# Side-chain replacements in a minibinder against a PepSY domain-containing protein

The target was a PepSY domain-containing protein from Chryseobacterium.

Target sequence: MITKEQALEIVKQYLQDRKREYISIDEKDEIYYQEQKMINYGKYEDKIRNIFVVTYYLEGYQEPIPQFVIVDAETGEVHCTYTKHGYAEEWEDDDEL

Starting binder sequence: QRRRRAAAGGGGYARPASRQELLREVRAILDLIAYAKSPEKRMLLIRFLLDFLREQEEARRAQ

The predicted pose of the binder on its target:
Amino acid sequence: MITKEQALEIVKQYLQDRKREYISIDEKDEIYYQEQKMINYGKYEDKIRNIFVVTYYLEGYQEPIPQFVIVDAETGEVHCTYTKHGYAEEWEDDDEL
Amino acid sequence: QRRRRAAAGGGGYARPASRQELLREVRAILDLIAYAKSPEKRMLLIRFLLDFLREQEEARRAQ
């Protein structure tokens, strides 16, 4: 199982790779470990995994807007990003060759 | 042939397709609210839930 600190670094890299801007990201005290959670979107959809939930924030009109990155607690794989609009869609990369 | 797409600003969003999926997502948000340590984060999460529900209702009405 990875640590909360590792999950945070994974998410920072994930966001940088996707060029997602943010005004802040919650540190380990507000990173949540959740056991036996069903994954609702993506490659592992309908599978039960242990996860970390890492929150980052976008600038909002009156208050920050939270975004949630779901990280597999065992493998460190990012499963999805959950937003108020639903799950952010990701497509497979053409440069896998 | 497959293509990577940036989720921020360029991609779409996957919404719940059924009432059952919607309720699972609401439960997931409620769990986050219960886990929040600070009153400030808890308030942001409550507003997030309300915004999520408003967007699902607006999407339903647009159909």
């Amino acid at each position: 199982m990875i640590t909360k600190e590792q999950a945070l670094e994974i998410v920072k890299q994930y966001l940088q790779d996707r060029k997602r801007e943010y005004i802040s990201i919650d540190e380990k005290d507000e990173i949540y470990y959740q056991e036996q959670k069903m994954i609702n979107y993506g490659k592992y959809e309908d599978k039960i995994r242990n996860i970390f939930v890492v929150t980052y924030y976008l600038e909002g009109y009156q208050e920050p807007i939270p975004q949630f990155v779901i990280v597999d607690a065992e493998t460190g794989e990012v499963h999805c990003t959950y937003t108020k609009h639903g799950y952010a869609e990701e497509w497979e990369d053409d440069d896998e060759l | 042939q497959r293509r990577r797409r940036a989720a921020a600003g360029g991609g779409g969003y996957a919404r719940p397709a059924s009432r059952q999926e919607l309720l699972r997502e609401v439960r997931a948000i409620l769990d986050l609210i219960a886990y929040a340590k600070s009153p400030e984060k808890r308030m942001l999460l409550i507003r997030f839930l309300l915004d999520f529900l408003r967007e699902q209702e607006e999407a339903r009405r647009a159909q």

All structures were computed, and every effect on binding is a prediction rather than a measurement.

## R to H at position 4, F to L at position 48

This mutant was a poorer predicted binder than the starting design, which remained the reference. In the binder's second helix, F48 had rested against target P66, F68, Y82, T83 and K84; leucine reached only F68 and K84, probably being too small for the patch. The binder's N-terminal loop, which carried H4, also lost its backbone hydrogen bonds to target E92.

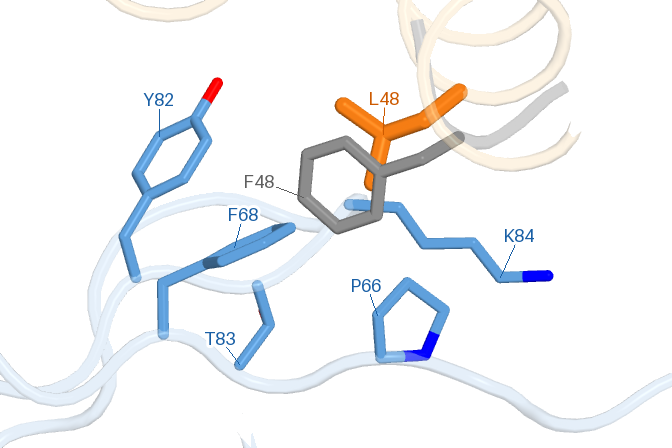
F to L at position 48 beside target P66, F68, Y82, T83 and K84, with the old side chain gray, the new orange and target residues blue. Only one of the repeated predictions is pictured each time, with dashes for its possible hydrogen bonds; the text follows the consensus of the predictions, so the two can differ.

## K to E at position 37, F to P at position 48

These replacements were predicted to be severely damaging. No reliable pose emerged. Proline plausibly disturbed the helix besides removing the aromatic ring, while glutamate put a negative charge where binder K37 had touched target E30.

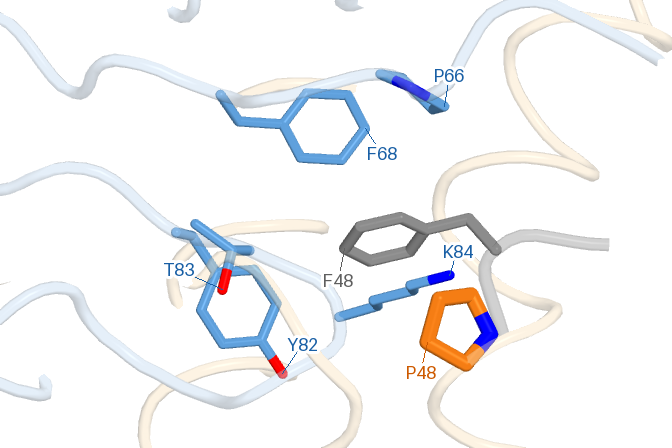
F to P at position 48, overlaid on the earlier pose, with target P66, F68 and Y82.

## R to K at position 2, A to G at position 36

The mutant was a poorer predicted binder. Both loop residues had only grazed the target, so their own contacts explained little. Elsewhere, binder L32 lost its packing against target Y32, and binder K37 its backbone hydrogen bond to target E30.

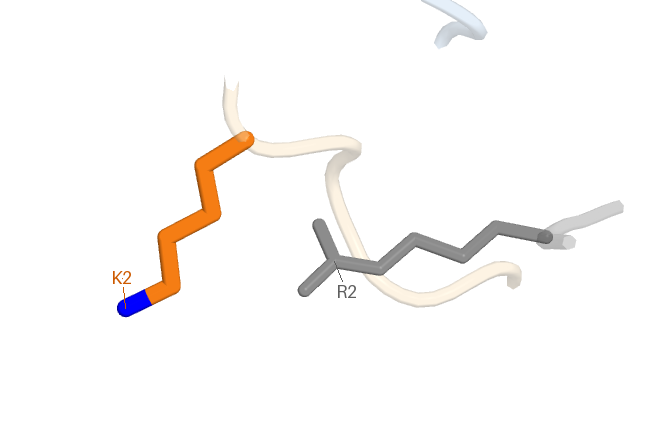
R to K at position 2, with the old binder overlaid on the new pose.

## Y to N at position 13, E to K at position 25

This pair was predicted to be severely damaging, and the binder could not be placed reliably. Its loop residue Y13 had lain against target T83, H85, G86 and A88, while E25, in the first helix, had hydrogen-bonded to target Y82. Either loss could have mattered.

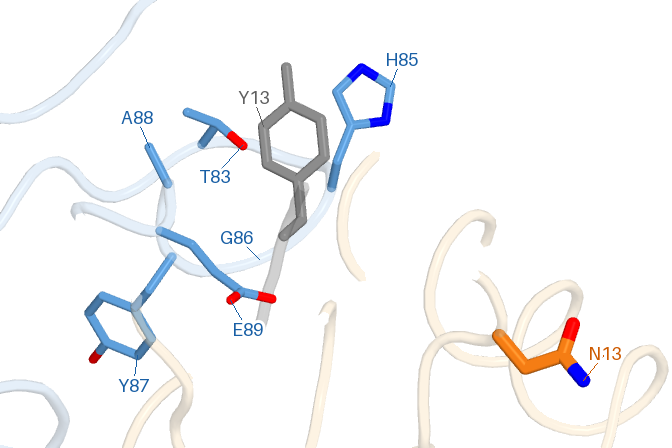
Y to N at position 13, overlaid on the earlier pose, with target T83, H85, G86 and A88.

## A to V at position 7, E to R at position 25

A poorer predicted binder resulted. Binder position 7 made little contact with either side chain. Arginine at position 25 only brushed target Y82 and Y87, giving up glutamate's packing and hydrogen bond, which suggested that a long cationic chain fitted poorly there.

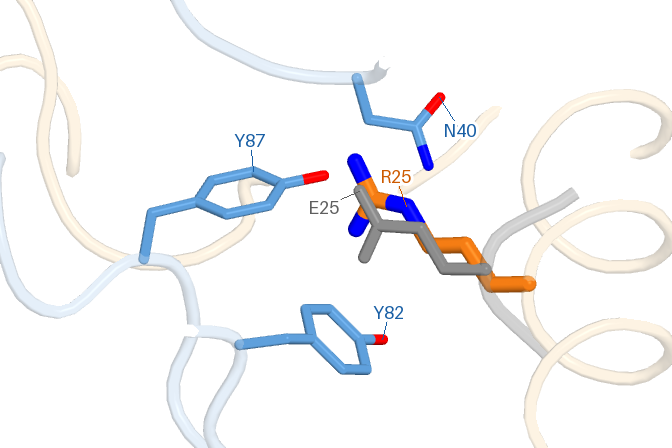
E to R at position 25, with target N40, Y82 and Y87.

## K to Q at position 41, D to R at position 51

Together, these second-helix replacements were predicted to be damaging. Binder K41 had formed a salt bridge with target D26 and hydrogen bonds to Y32, T55 and the E30 backbone; the shorter, neutral glutamine kept none. Binder R51 paired with target E63, but turned the salt bridge with target K84 into a probably repulsive meeting of positive charges.

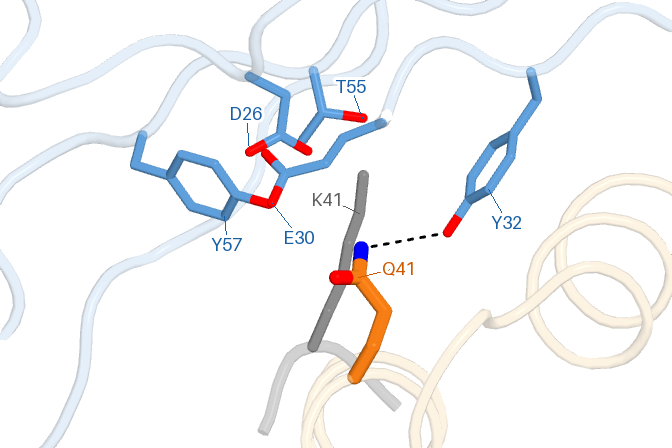
K to Q at position 41, with target D26, E30, Y32 and T55.

## E to F at position 25, A to L at position 28

This mutant was a better predicted binder and became the reference. In a shifted pose, binder F25 lay against target F68, Y82, T83 and K84, and binder L28 reached target Y82. More nonpolar surface against these aromatic rings apparently outweighed the backbone hydrogen bonds lost by the binder's N-terminal loop.

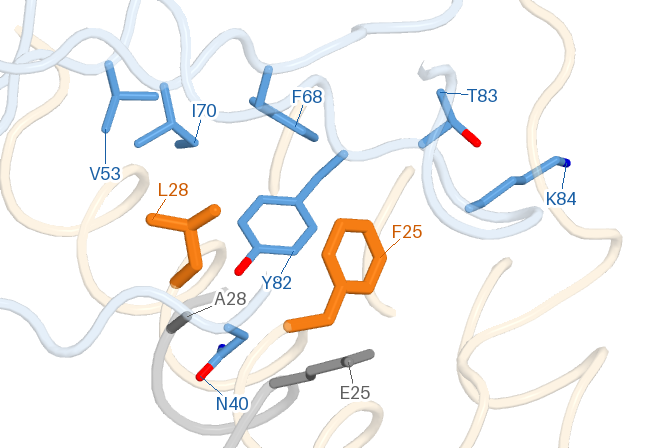
E to F at position 25 and A to L at position 28, with target F68, Y82, T83 and K84.

## Y to L at position 13, R to Q at position 15

The replacements were predicted to be tolerated but were not kept. In this reference, binder Y13 held target Y87 through its backbone, and leucine made a similar bond to target G86, perhaps explaining why the ring was dispensable. Binder R15 had little contact to lose.

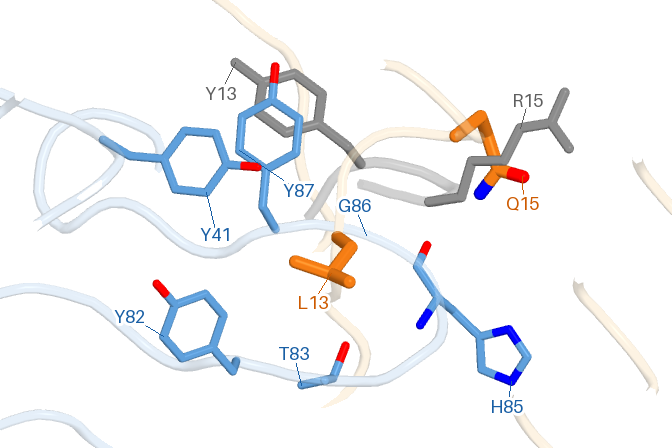
Y to L at position 13 and R to Q at position 15 near target G86 and Y87, with the old binder overlaid on the new pose.

## R to L at positions 3 and 15

Predicted binding was about unchanged, and the reference stood. Both loop arginines had merely skimmed the target and neither leucine found a steady partner, so these charges seemed to contribute little.

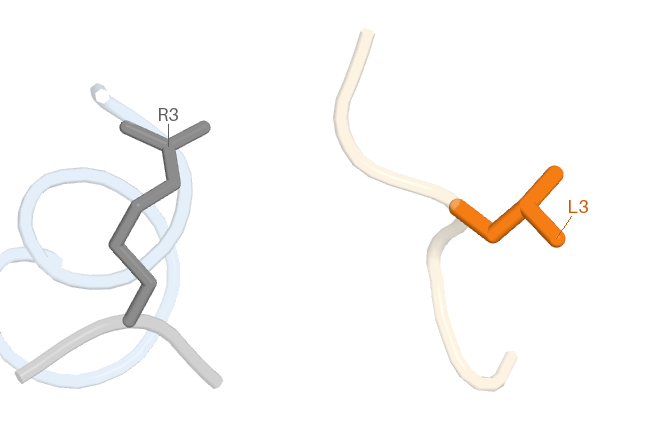
R to L at position 3, with the old binder overlaid on the new pose.

## A to Y at position 36, S to H at position 38

This change to the loop between the helices was predicted to be damaging. Binder Y36 gained hydrogen bonds to target D26, T55 and Y57, but binder positions 37 and 38 lost their backbone bonds to target E30. The tyrosine may also have competed with binder K41, which stopped packing against target D26.

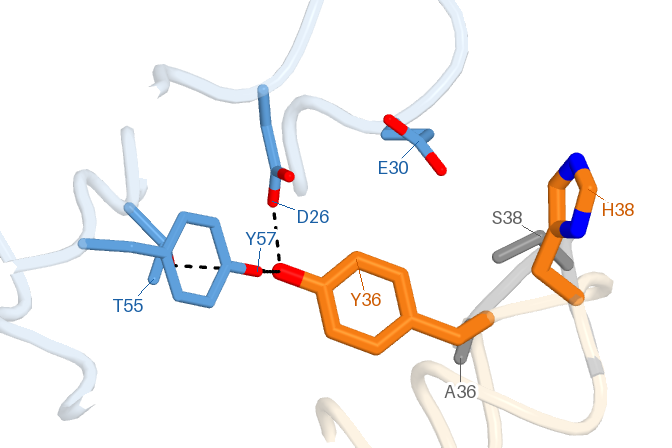
A to Y at position 36 and S to H at position 38, with target D26, E30, T55 and Y57.

## A to S at position 14, E to H at position 21

The pair was predicted to be tolerated, leaving the reference in place. Binder position 14 still lacked steady contact, while H21, in the first helix, hydrogen-bonded to target N40 and D46. The pose shifted, and lost packing against target K84 and P66 possibly offset that gain.

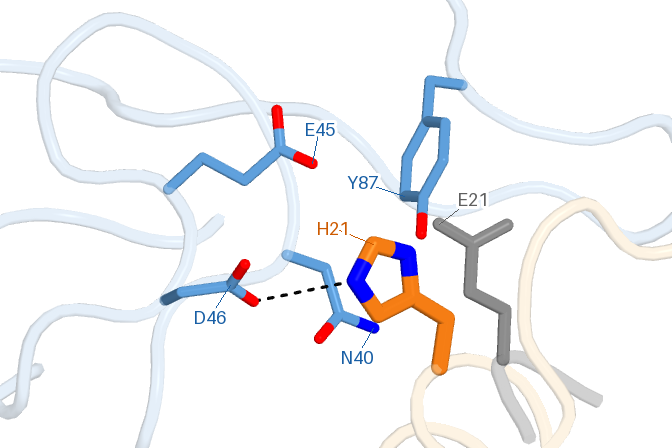
E to H at position 21, with target N40, E45, D46 and Y87.

## R to Y at positions 4 and 5

This mutant was a comparable predicted binder and was not carried forward. As the pose moved, binder position 4 left target Y41 and binder Y5 settled against target H85, apparently an even exchange.

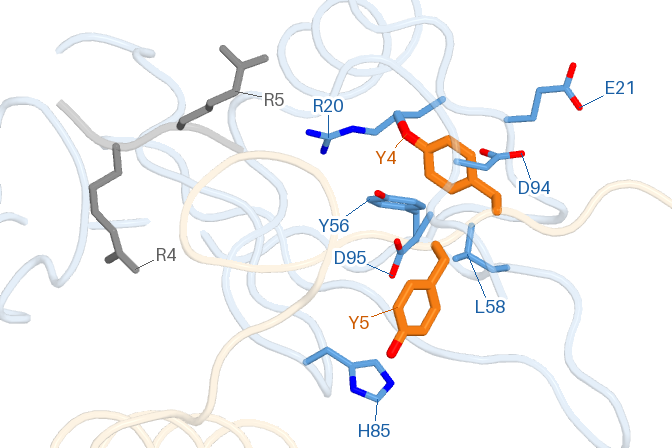
R to Y at positions 4 and 5 near target L58 and H85, with the old binder overlaid on the new pose.

## Y to Q at position 35, L to I at position 45

These replacements were predicted to be advantageous and entered the reference. At the end of the first helix, binder Y35 had hydrogen-bonded to target K4 and the I31 backbone. Glutamine bonded instead to target Q34 and the Y33 backbone, its amide seemingly well suited to that strand. Binder I45 kept leucine's contact with target F68, though not with P66. The pose also shifted, restoring the backbone bond between binder G12 and target E89, so no single cause could be isolated.

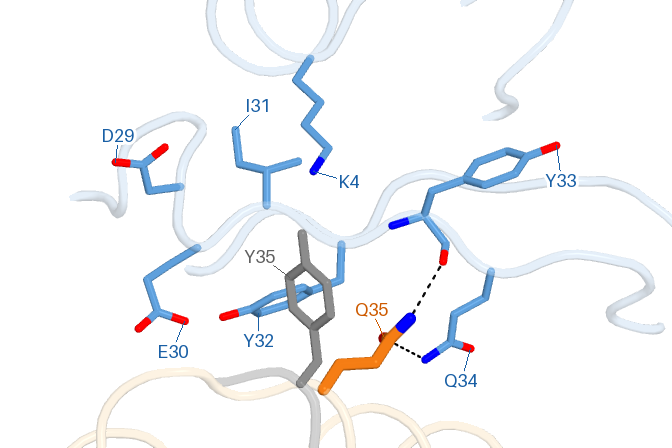
Y to Q at position 35, with target K4, I31, Y32, Y33 and Q34.

## R to Y at position 15, F to E at position 48

The mutant was a poorer predicted binder. Binder Y15 gained contact with target H85, and binder E48 hydrogen-bonded to the target K84 backbone, but position 48 no longer covered target F68, Y82 or T83. A carboxylate was probably a poor match for this aromatic patch.

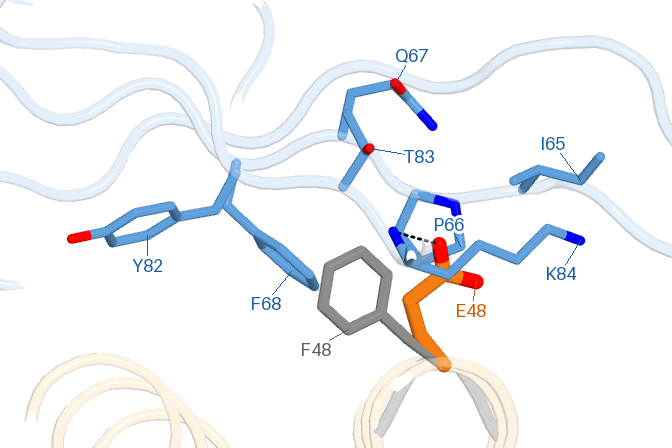
F to E at position 48, with target P66, F68, Y82, T83 and K84.

## A to V at position 14, L to A at position 28

The combination was predicted to be advantageous and became the reference. Binder V14 kept the backbone bond to target Y87 and added packing against target Y41. Restoring alanine at position 28 gave up target Q34, I51 and I70 but retained Y82, suggesting that leucine's bulk was unnecessary here. Binder K41 also gained a hydrogen bond to target Y32.

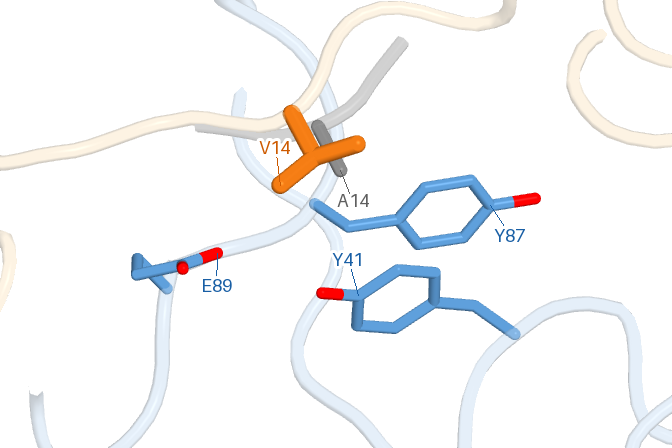
A to V at position 14, with target Y41, Y87 and E89.

## V to Q at position 14, L to Y at position 32

These replacements were predicted to be tolerated, and the reference was unchanged. Binder Q14 reproduced valine's contacts. In the first helix, tyrosine met target Y32, V53 and F68 just as leucine had, so both sites appeared to accommodate a larger side chain.

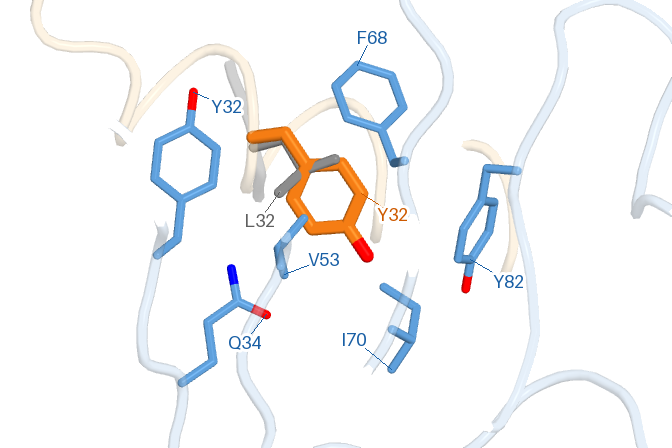
L to Y at position 32, with target Y32, V53 and F68.

## The final design and what the target favored

The best design was a far better predicted binder than the start. It carried A to V at position 14, E to F at position 25, Y to Q at position 35 and L to I at position 45.

Final binder sequence: QRRRRAAAGGGGYVRPASRQELLRFVRAILDLIAQAKSPEKRMLIIRFLLDFLREQEEARRAQ

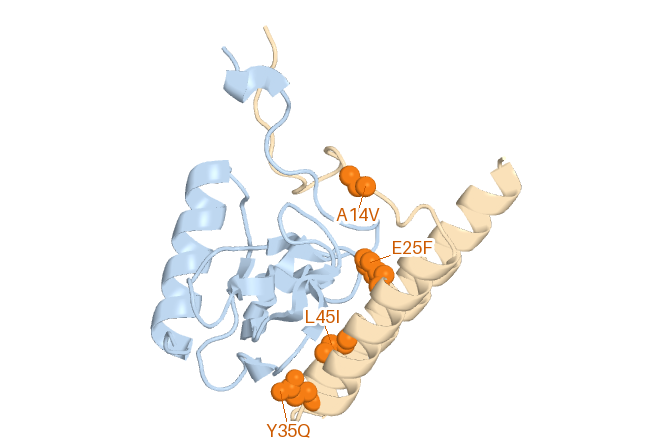
The final complex, with the target pale blue, the binder pale orange and side chains that differ from the start as orange spheres.

Because replacements came in pairs, individual preferences remained inferences. The predictions favored nonpolar coverage of target F68 and Y82 by binder F25, I29, L32, I45 and F48. Every mutant lacking F48 fared worse, as did those with lysine or arginine at position 25. Alanine sufficed at position 28, and tyrosine was accepted at position 32.

Around this core, the predictions favored matched polar partners: binder K41 with target D26, binder D51 with target K84, and binder Q35 along the target strand at Y33 and Q34. The N-terminal loop held target E89 and Y87 through its backbone at positions 12 and 14, with valine or glutamine at 14 also reaching target Y41. The predictions argued against proline at position 48, against disrupting the charge pairs at positions 41 and 51, and against bulky side chains at positions 36 and 38, even when these added hydrogen bonds.